# Fitting a minibinder to a helical face of a Terriglobia PIN domain

The site on this PIN domain-containing protein from Terriglobia posed a problem of mixed chemistry. Leucines and isoleucines on a mostly helical face offered surface to bury, but among them lay arginines, a histidine, a glutamate, a serine and a glutamine. A binder had to cover the nonpolar groups without stranding the polar ones.

The target sequence, possibly one domain of the protein, was: MPGYFLDTSAFAKLYHQEAGSQYVERLVEQKGSTAVVSRLSLVEIESVIAIKVRIGELDAAGQHLSRRRLLADISQGRVRIGPSIDERHYQIARRLLVRYGVAMALRTLDAVQLAVALDLQQAGLISVIVAADKRLCRVAEECACPTIDPGDPRVTTP

The 65-residue minibinder started as: DLKFYIEAFKQAKPENVDAVLYLLSAYFLNSPEAKEKYEKFKSGEMTYEEFADFLEKFFEKEEAQ

The two are predicted to dock like this:
């Protein structure tokens, strides 16, 4: 059974049509799949949508619709919210930054996302990280977590 | 749009109710009354139906303001 961890860059594609949106939508509709987002992504998604409104890619009605869609997806189980982020995740993130912060330019929020994803992978709850973020994908692969970049034109329907 | 929040809560699959409430908590936990009810629901002292009824009335009151 495929378990997908959606980084915010992939998660946001469900709520604003852009490159890769159709791929992520089909991914979460895939029979027997599970799509999980971290609780950090619930914060980050509001910032992403706010930025899109500020730069004119969404209007106020679009922002409202995006929030309604997100709530519906959670209510219906199309997207599941991951565990509370606790001291274990922060320690994993610290270790990731010690190892990859300089060498691969891993940044704080990406380290937290990866810490949650790797913890879920170890528990057998996800097997792939979906992220439109080359740096995050590269570090995840170094940690033996496969990735899919939905913004990559070579990525095909799952 | 408070009606939509109630619809999402009522339509949530049982396994997703806590996740929906986590999202909705931003809209009601500034109320001491709502916070108390939410804690009672989480502890099992209040049933799903009782908490749903509370939230419906709570959001209707908030919309009227």
């Amino acid at each position: 059974m495929p378990g997908y961890f959606l980084d915010t860059s992939a998660f946001a594609k469900l709520y604003h049509q852009e490159a890769g949106s159709q791929y992520v939508e089909r991914l979460v509709e895939q029979k027997g799949s599970t799509a999980v987002v971290s609780r950090l992504s619930l914060v980050e998604i509001e910032s992403v949508i706010a930025i899109k409104v500020r730069i004119g890619e969404l209007d106020a009605a679009g922002q409202h619709l995006s929030r309604r869609r997100l709530l519906a997806d959670i209510s219906q189980g199309r997207v599941r919210i991951g565990p509370s982020i606790d001291e274990r995740h922060y320690q994993i993130a610290r270790r990731l930054l010690v190892r990859y912060g300089v060498a691969m330019a891993l940044r704080t929020l990406d380290a937290v996302q990866l810490a949650v994803a790797l913890d879920l992978q170890q528990a057998g709850l996800i097997s792939v990280i979906v992220a439109a973020d080359k740096r995050l994908c590269r570090v995840a692969e170094e940690c033996a977590c496969p990735t899919i970049d939905p913004g990559d034109p070579r990525v095909t329907t799952p | 749009d408070l009606k939509f929040y109630i619809e999402a809560f009522k339509q949530a699959k049982p396994e997703n109710v806590d996740a929906v409430l986590y999202l909705l908590s931003a809209y009601f936990l500034n109320s001491p009354e709502a916070k108390e009810k939410y804690e009672k629901f989480k502890s099992g002292e209040m049933t799903y139906e009782e908490f749903a009824d509370f939230l419906e009335k709570f959001f209707e009151k908030e919309e009227a303001q």

Every structure and binding effect described here was computed, and none was measured.

At the start, the binder's first helix lay against the target's Arg68 and Leu71, and the following loop met target Ser75. The second helix covered the target's Arg39, Leu42, Leu70, Leu71, Ile74 and Ile81. Each variant was made from the best design so far, called the baseline, and all replacements were in the binder.

## A12N and N16W

Bearing A12N and N16W, the binder was predicted to bind far less strongly, and the baseline stayed. Its loop residue Ala12 had rested on target Ser75, and both Ala12 and Asn16, in the second helix, had hydrogen-bonded to that serine. The variant could not be placed reliably on the target. Larger side chains may have crowded this close approach, though neither could be blamed alone.

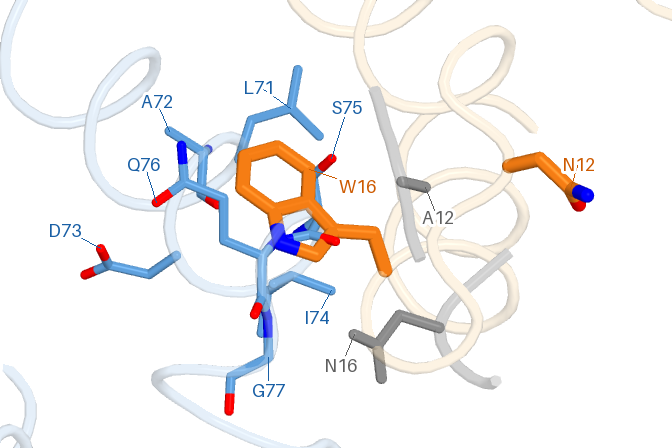
A12N and N16W laid onto the earlier pose near target Leu71 to Gly77, with old side chains gray, new ones orange and target residues blue. These views use one predicted model apiece and draw its polar contacts as dashes; the text follows the consensus of the predictions, so the two can differ.

## A8I

Adding A8I was expected to tighten binding, and this variant became the baseline. In the binder's first helix, Ala8 had touched target Leu71 and made a backbone hydrogen bond to Ser75. Isoleucine kept both and also reached target Arg68, while binder Tyr5 settled against the target's Arg67 and Arg68. Arginine has a nonpolar stem beneath its charged tip, and the branched side chain probably filled space between that stem and the leucine.

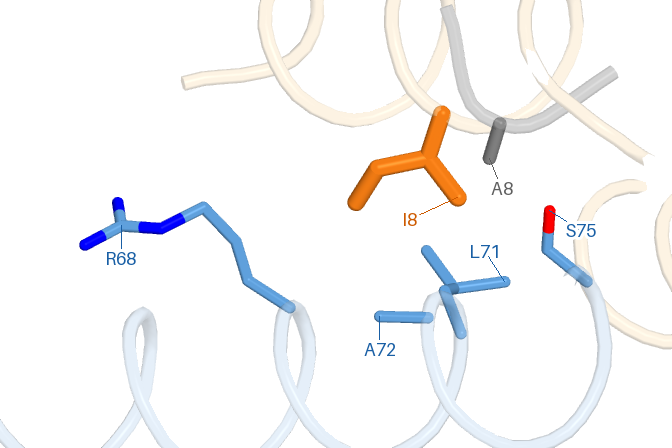
A8I beside target Arg68, Leu71, Ala72 and Ser75.

## L24F

When we introduced L24F, we saw looser predicted binding, so the baseline stood. Phenylalanine lay against target Leu71 from the second helix, as leucine had. However, binder Tyr5 lost the target's Arg67 and Arg68, and binder Ile8 lost Arg68. The ring may have nudged the first helix out of place.

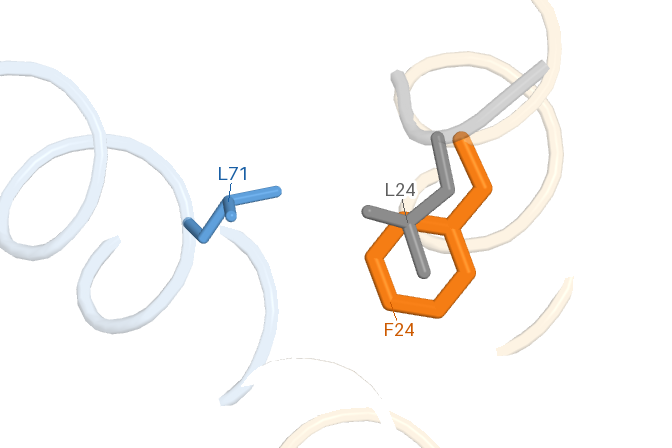
L24F beside target Leu71.

## I8V and K13D

Of the baseline and the variant with I8V and K13D, the better predicted binder was the baseline. The shorter valine retained target Leu71 but gave up Arg68 and the hydrogen bond to Ser75. In the loop, Lys13 had bonded backbone to backbone with target Ser75 and leaned on Gln76, whereas aspartate only grazed the serine. Either loss could have mattered.

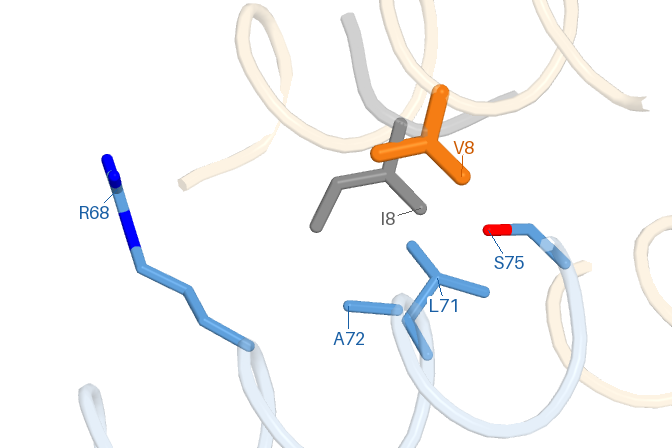
I8V beside target Arg68, Leu71, Ala72 and Ser75.

## A19Y

With A19Y, the binder bound less strongly in the prediction, and the replacement was dropped. Ala19, in the second helix, had only brushed the target's Ile74 and Ile81. Tyrosine packed against both, but the binder's Ile8 and Ala12 lost their backbone hydrogen bonds to target Ser75. The added bulk seemed to buy local contact at the expense of the wider fit.

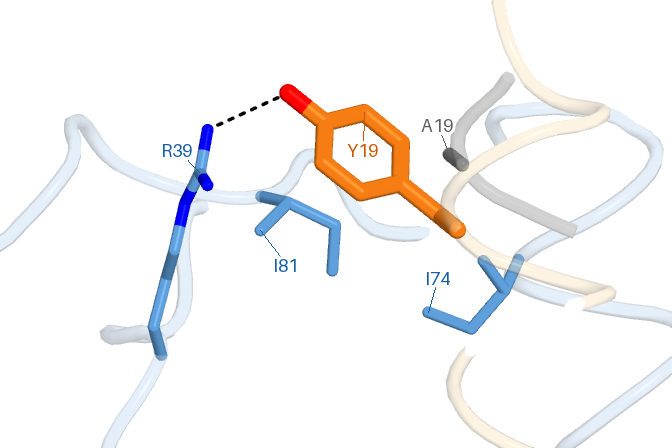
A19Y beside target Arg39, Ile74 and Ile81.

## K13M

Adding K13M weakened the computed binding, leaving the baseline in place. Methionine only skimmed the target's Ser75 and Gln76, without lysine's backbone bond, and binder Ile8 slipped off target Arg68. Since any of these side chains could in principle allow that bond, lysine may have helped indirectly, by favoring a suitable loop shape.

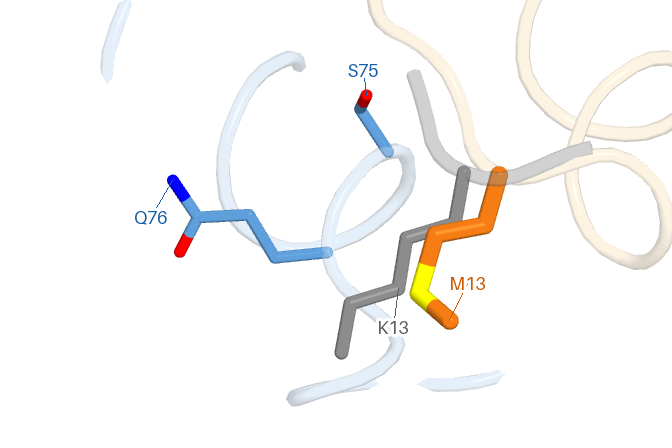
K13M beside target Ser75 and Gln76.

## Q11G

On introducing Q11G, we saw roughly steady predicted binding and kept the baseline. Gln11, at the end of the first helix, had made only glancing contact with the target's Ser75 and Gln76. Glycine formed a backbone hydrogen bond to Gln76, while binder Ala12 lost its bond to Ser75 and binder Tyr5 left target Arg67. Gains and losses apparently cancelled.

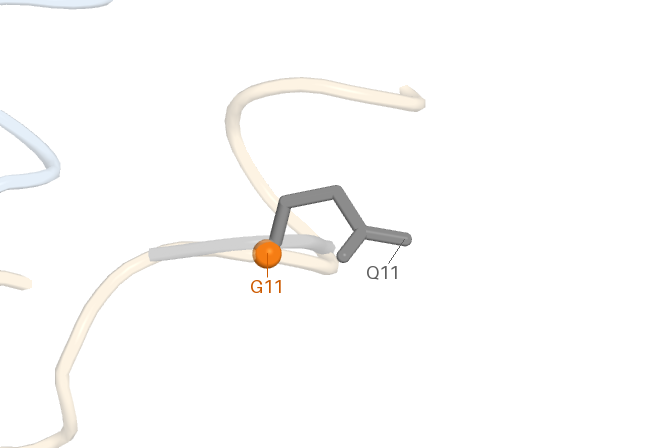
Q11G, with no target residue near enough to be drawn.

## A12Y

Between the baseline and the A12Y variant, the predictions favored the baseline by a wide margin. With tyrosine in place of the alanine against target Ser75, no dependable binding arrangement emerged. This time position 12 had changed alone, suggesting that the loop had no room there for a ring.

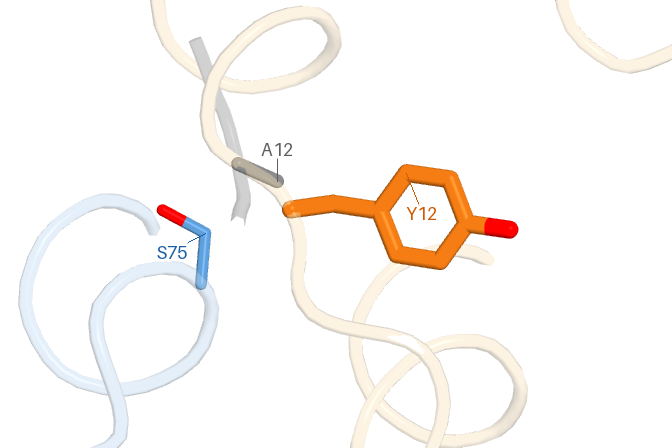
A12Y beside target Ser75.

## D1E and I8V

Bearing D1E and I8V, the binder was predicted to bind less strongly, and neither was kept. Asp1, at the binder's tip, had touched and hydrogen-bonded to target His64, but the longer glutamate found no stable partner. Valine again lost the target's Arg68 and Ser75. The repetition cast suspicion on valine, although it was never tested alone.

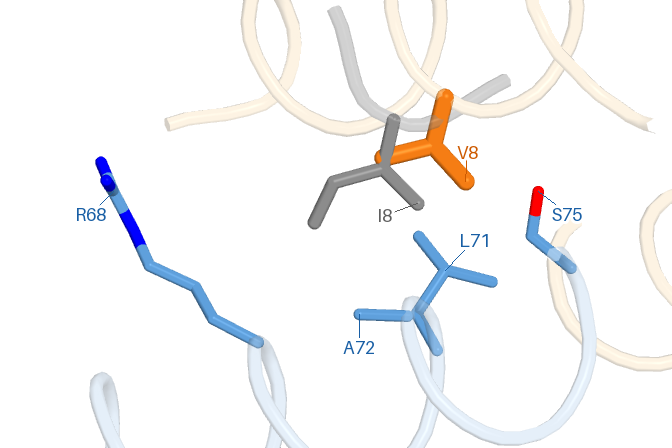
I8V beside target Arg68, Leu71, Ala72 and Ser75.

## L23A

Adding L23A was expected to make binding much tighter, and it entered the baseline. Leu23, in the second helix, had packed against the target's Leu42, Leu71, Ile74 and Ile81, and alanine scarcely reached that patch. Yet binder Tyr27 now lay against target Glu46 and hydrogen-bonded to it, and binder Leu2 met target His64. Hydrogen bonds from the binder's Asp1 and Ala12 were lost. Leucine may have acted as a spacer, whose removal let the helix settle and bring Tyr27 within reach.

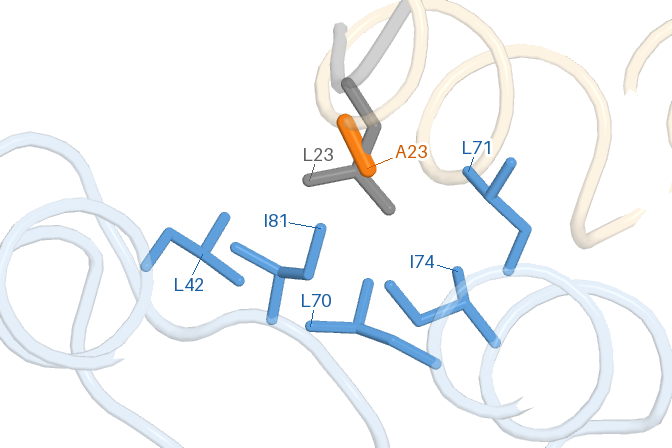
L23A beside target Leu42, Leu70, Leu71, Ile74 and Ile81.

## D1H

When we introduced D1H, predicted binding held about steady, and the baseline was unchanged. Asp1 by now only grazed target His64, whereas histidine packed on it and on target Ala61. Meanwhile binder Ile8 lost its bond to target Ser75, and binder Tyr27 left target Leu71. Extra contact at the chain's tip brought no net benefit.

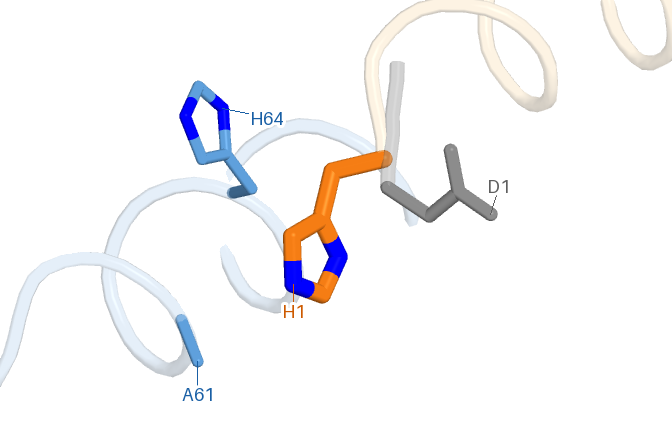
D1H beside target Ala61 and His64.

## Y22L

Of the baseline and the Y22L variant, the baseline was by far the stronger predicted binder. Leucine kept tyrosine's contacts from the second helix to the target's Arg39 and Leu42, and added Ile81. Elsewhere, binder Leu2 left target His64, Tyr27 left Leu71, and Ile8 lost its bond to Ser75. An aromatic ring may suit the arginine better, though the local contacts did not explain so large a decline.

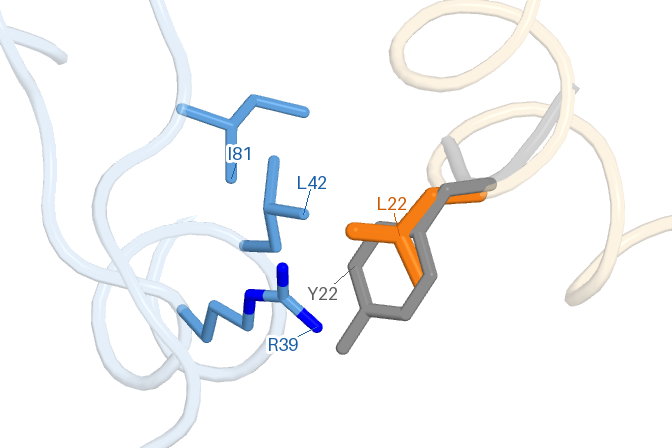
Y22L beside target Arg39, Leu42 and Ile81.

## L24Q

Carrying L24Q, the binder was computed to bind far less strongly, so leucine stayed. Glutamine still touched target Leu71, but binder Tyr5 lost both neighboring target arginines and binder Leu2 lost target His64. A polar amide is a poor partner for leucine. Together with L24F, this suggested that position 24 needed both nonpolar character and a particular shape.

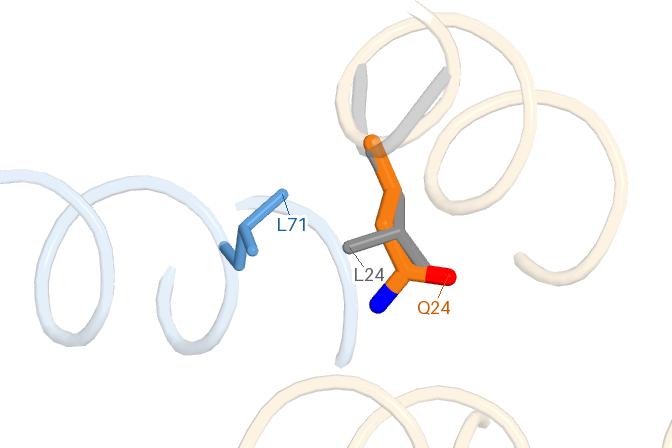
L24Q beside target Leu71.

## D1S and F4D

Adding D1S and F4D tightened the predicted binding, and both were carried into the baseline. Serine, like aspartate, only brushed target His64. In the first helix, Phe4 had lain against target Arg68, and Asp4 kept that contact while adding a salt bridge. Binder Gln11 gained a backbone bond to target Gln76, though Ile8 lost its bond to Ser75. The charge pair was the likelier cause, but the replacements were not separated.

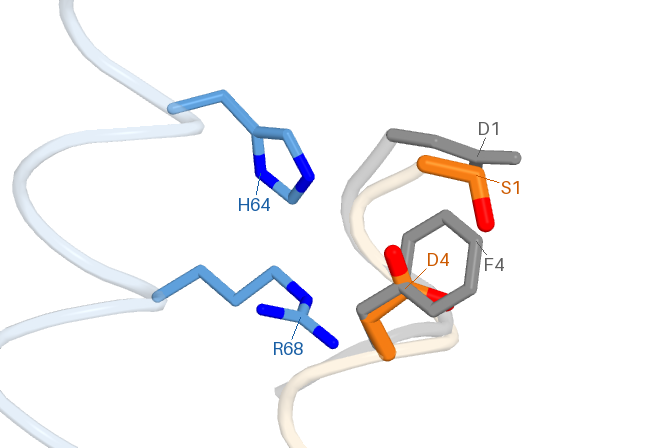
F4D and D1S beside target His64 and Arg68.

## A12L

On introducing A12L, we saw much looser predicted binding and retained the baseline. Leucine touched target Ser75, as alanine had, but the binder's Asp4, Tyr5 and Ile8 all lost their packing on target Arg68. Small gains along the second helix did not compensate. As with the other enlargements here, bulk probably disturbed the loop's close approach.

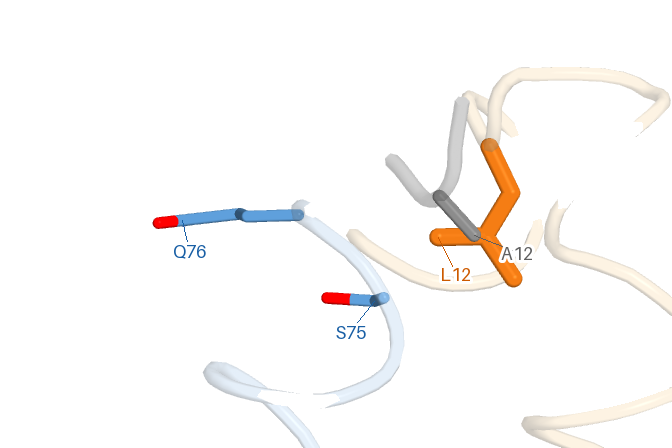
A12L beside target Ser75 and Gln76.

## Y5F and Y22L

Between the baseline and the variant with Y5F and Y22L, the better predicted binder was the baseline. Phe5 kept the first helix's packing on the target's Arg67, Arg68 and Leu71, but, lacking a hydroxyl, touched His64 without tyrosine's hydrogen bond. Leu22 again added target Ile81. Binder Asp4 traded its salt bridge to target Arg68 for a hydrogen bond to His64. Because Y22L had already fared poorly alone, the effect of Y5F remained uncertain.

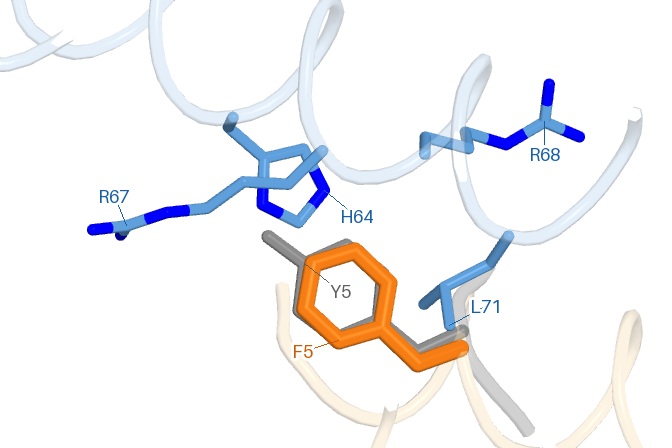
Y5F beside target His64, Arg67, Arg68 and Leu71.

## The resulting design

The best design combined D1S, F4D, A8I and L23A. Its interface was modelled with confidence, and its predicted binding far exceeded that of the start.

Its sequence was: SLKDYIEIFKQAKPENVDAVLYALSAYFLNSPEAKEKYEKFKSGEMTYEEFADFLEKFFEKEEAQ

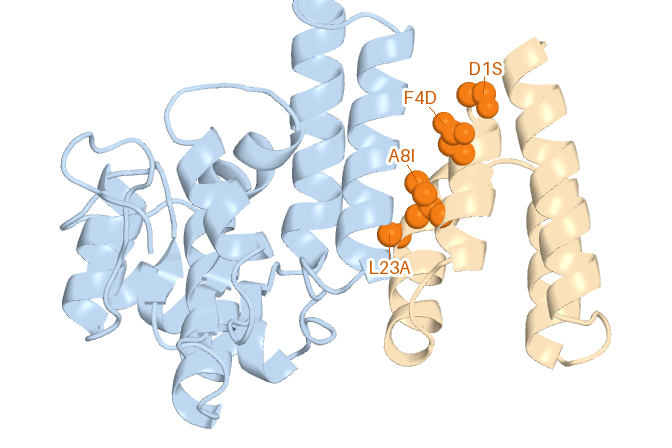
The final complex, with the target pale blue, the binder pale orange and side chains that differ from the start as orange spheres.

## What the target wanted

The predictions favored a binder gathered around the target's Leu71 and Arg68. On the binder, that meant isoleucine at 8, leucine at 24, and Tyr5 spanning both residues while bonding to target His64. An acid at 4 probably helped by pairing with the arginine. Along the second helix, the predictions preferred tyrosine at 22 against the target's Arg39 and Leu42, and a small residue at 23, which appeared to let Tyr27 reach target Glu46.

Near target Ser75, they favored keeping the binder's Ala12, Lys13 and Asn16, although the last was never varied alone. Binder positions 1 and 11 looked more tolerant. The changes to avoid were bulk at 12, 19 or 23, a ring or an amide at 24, leucine at 22 and probably valine at 8. More contact at one position often came with weaker predicted binding, so each side chain had to be judged by how the whole binder sat.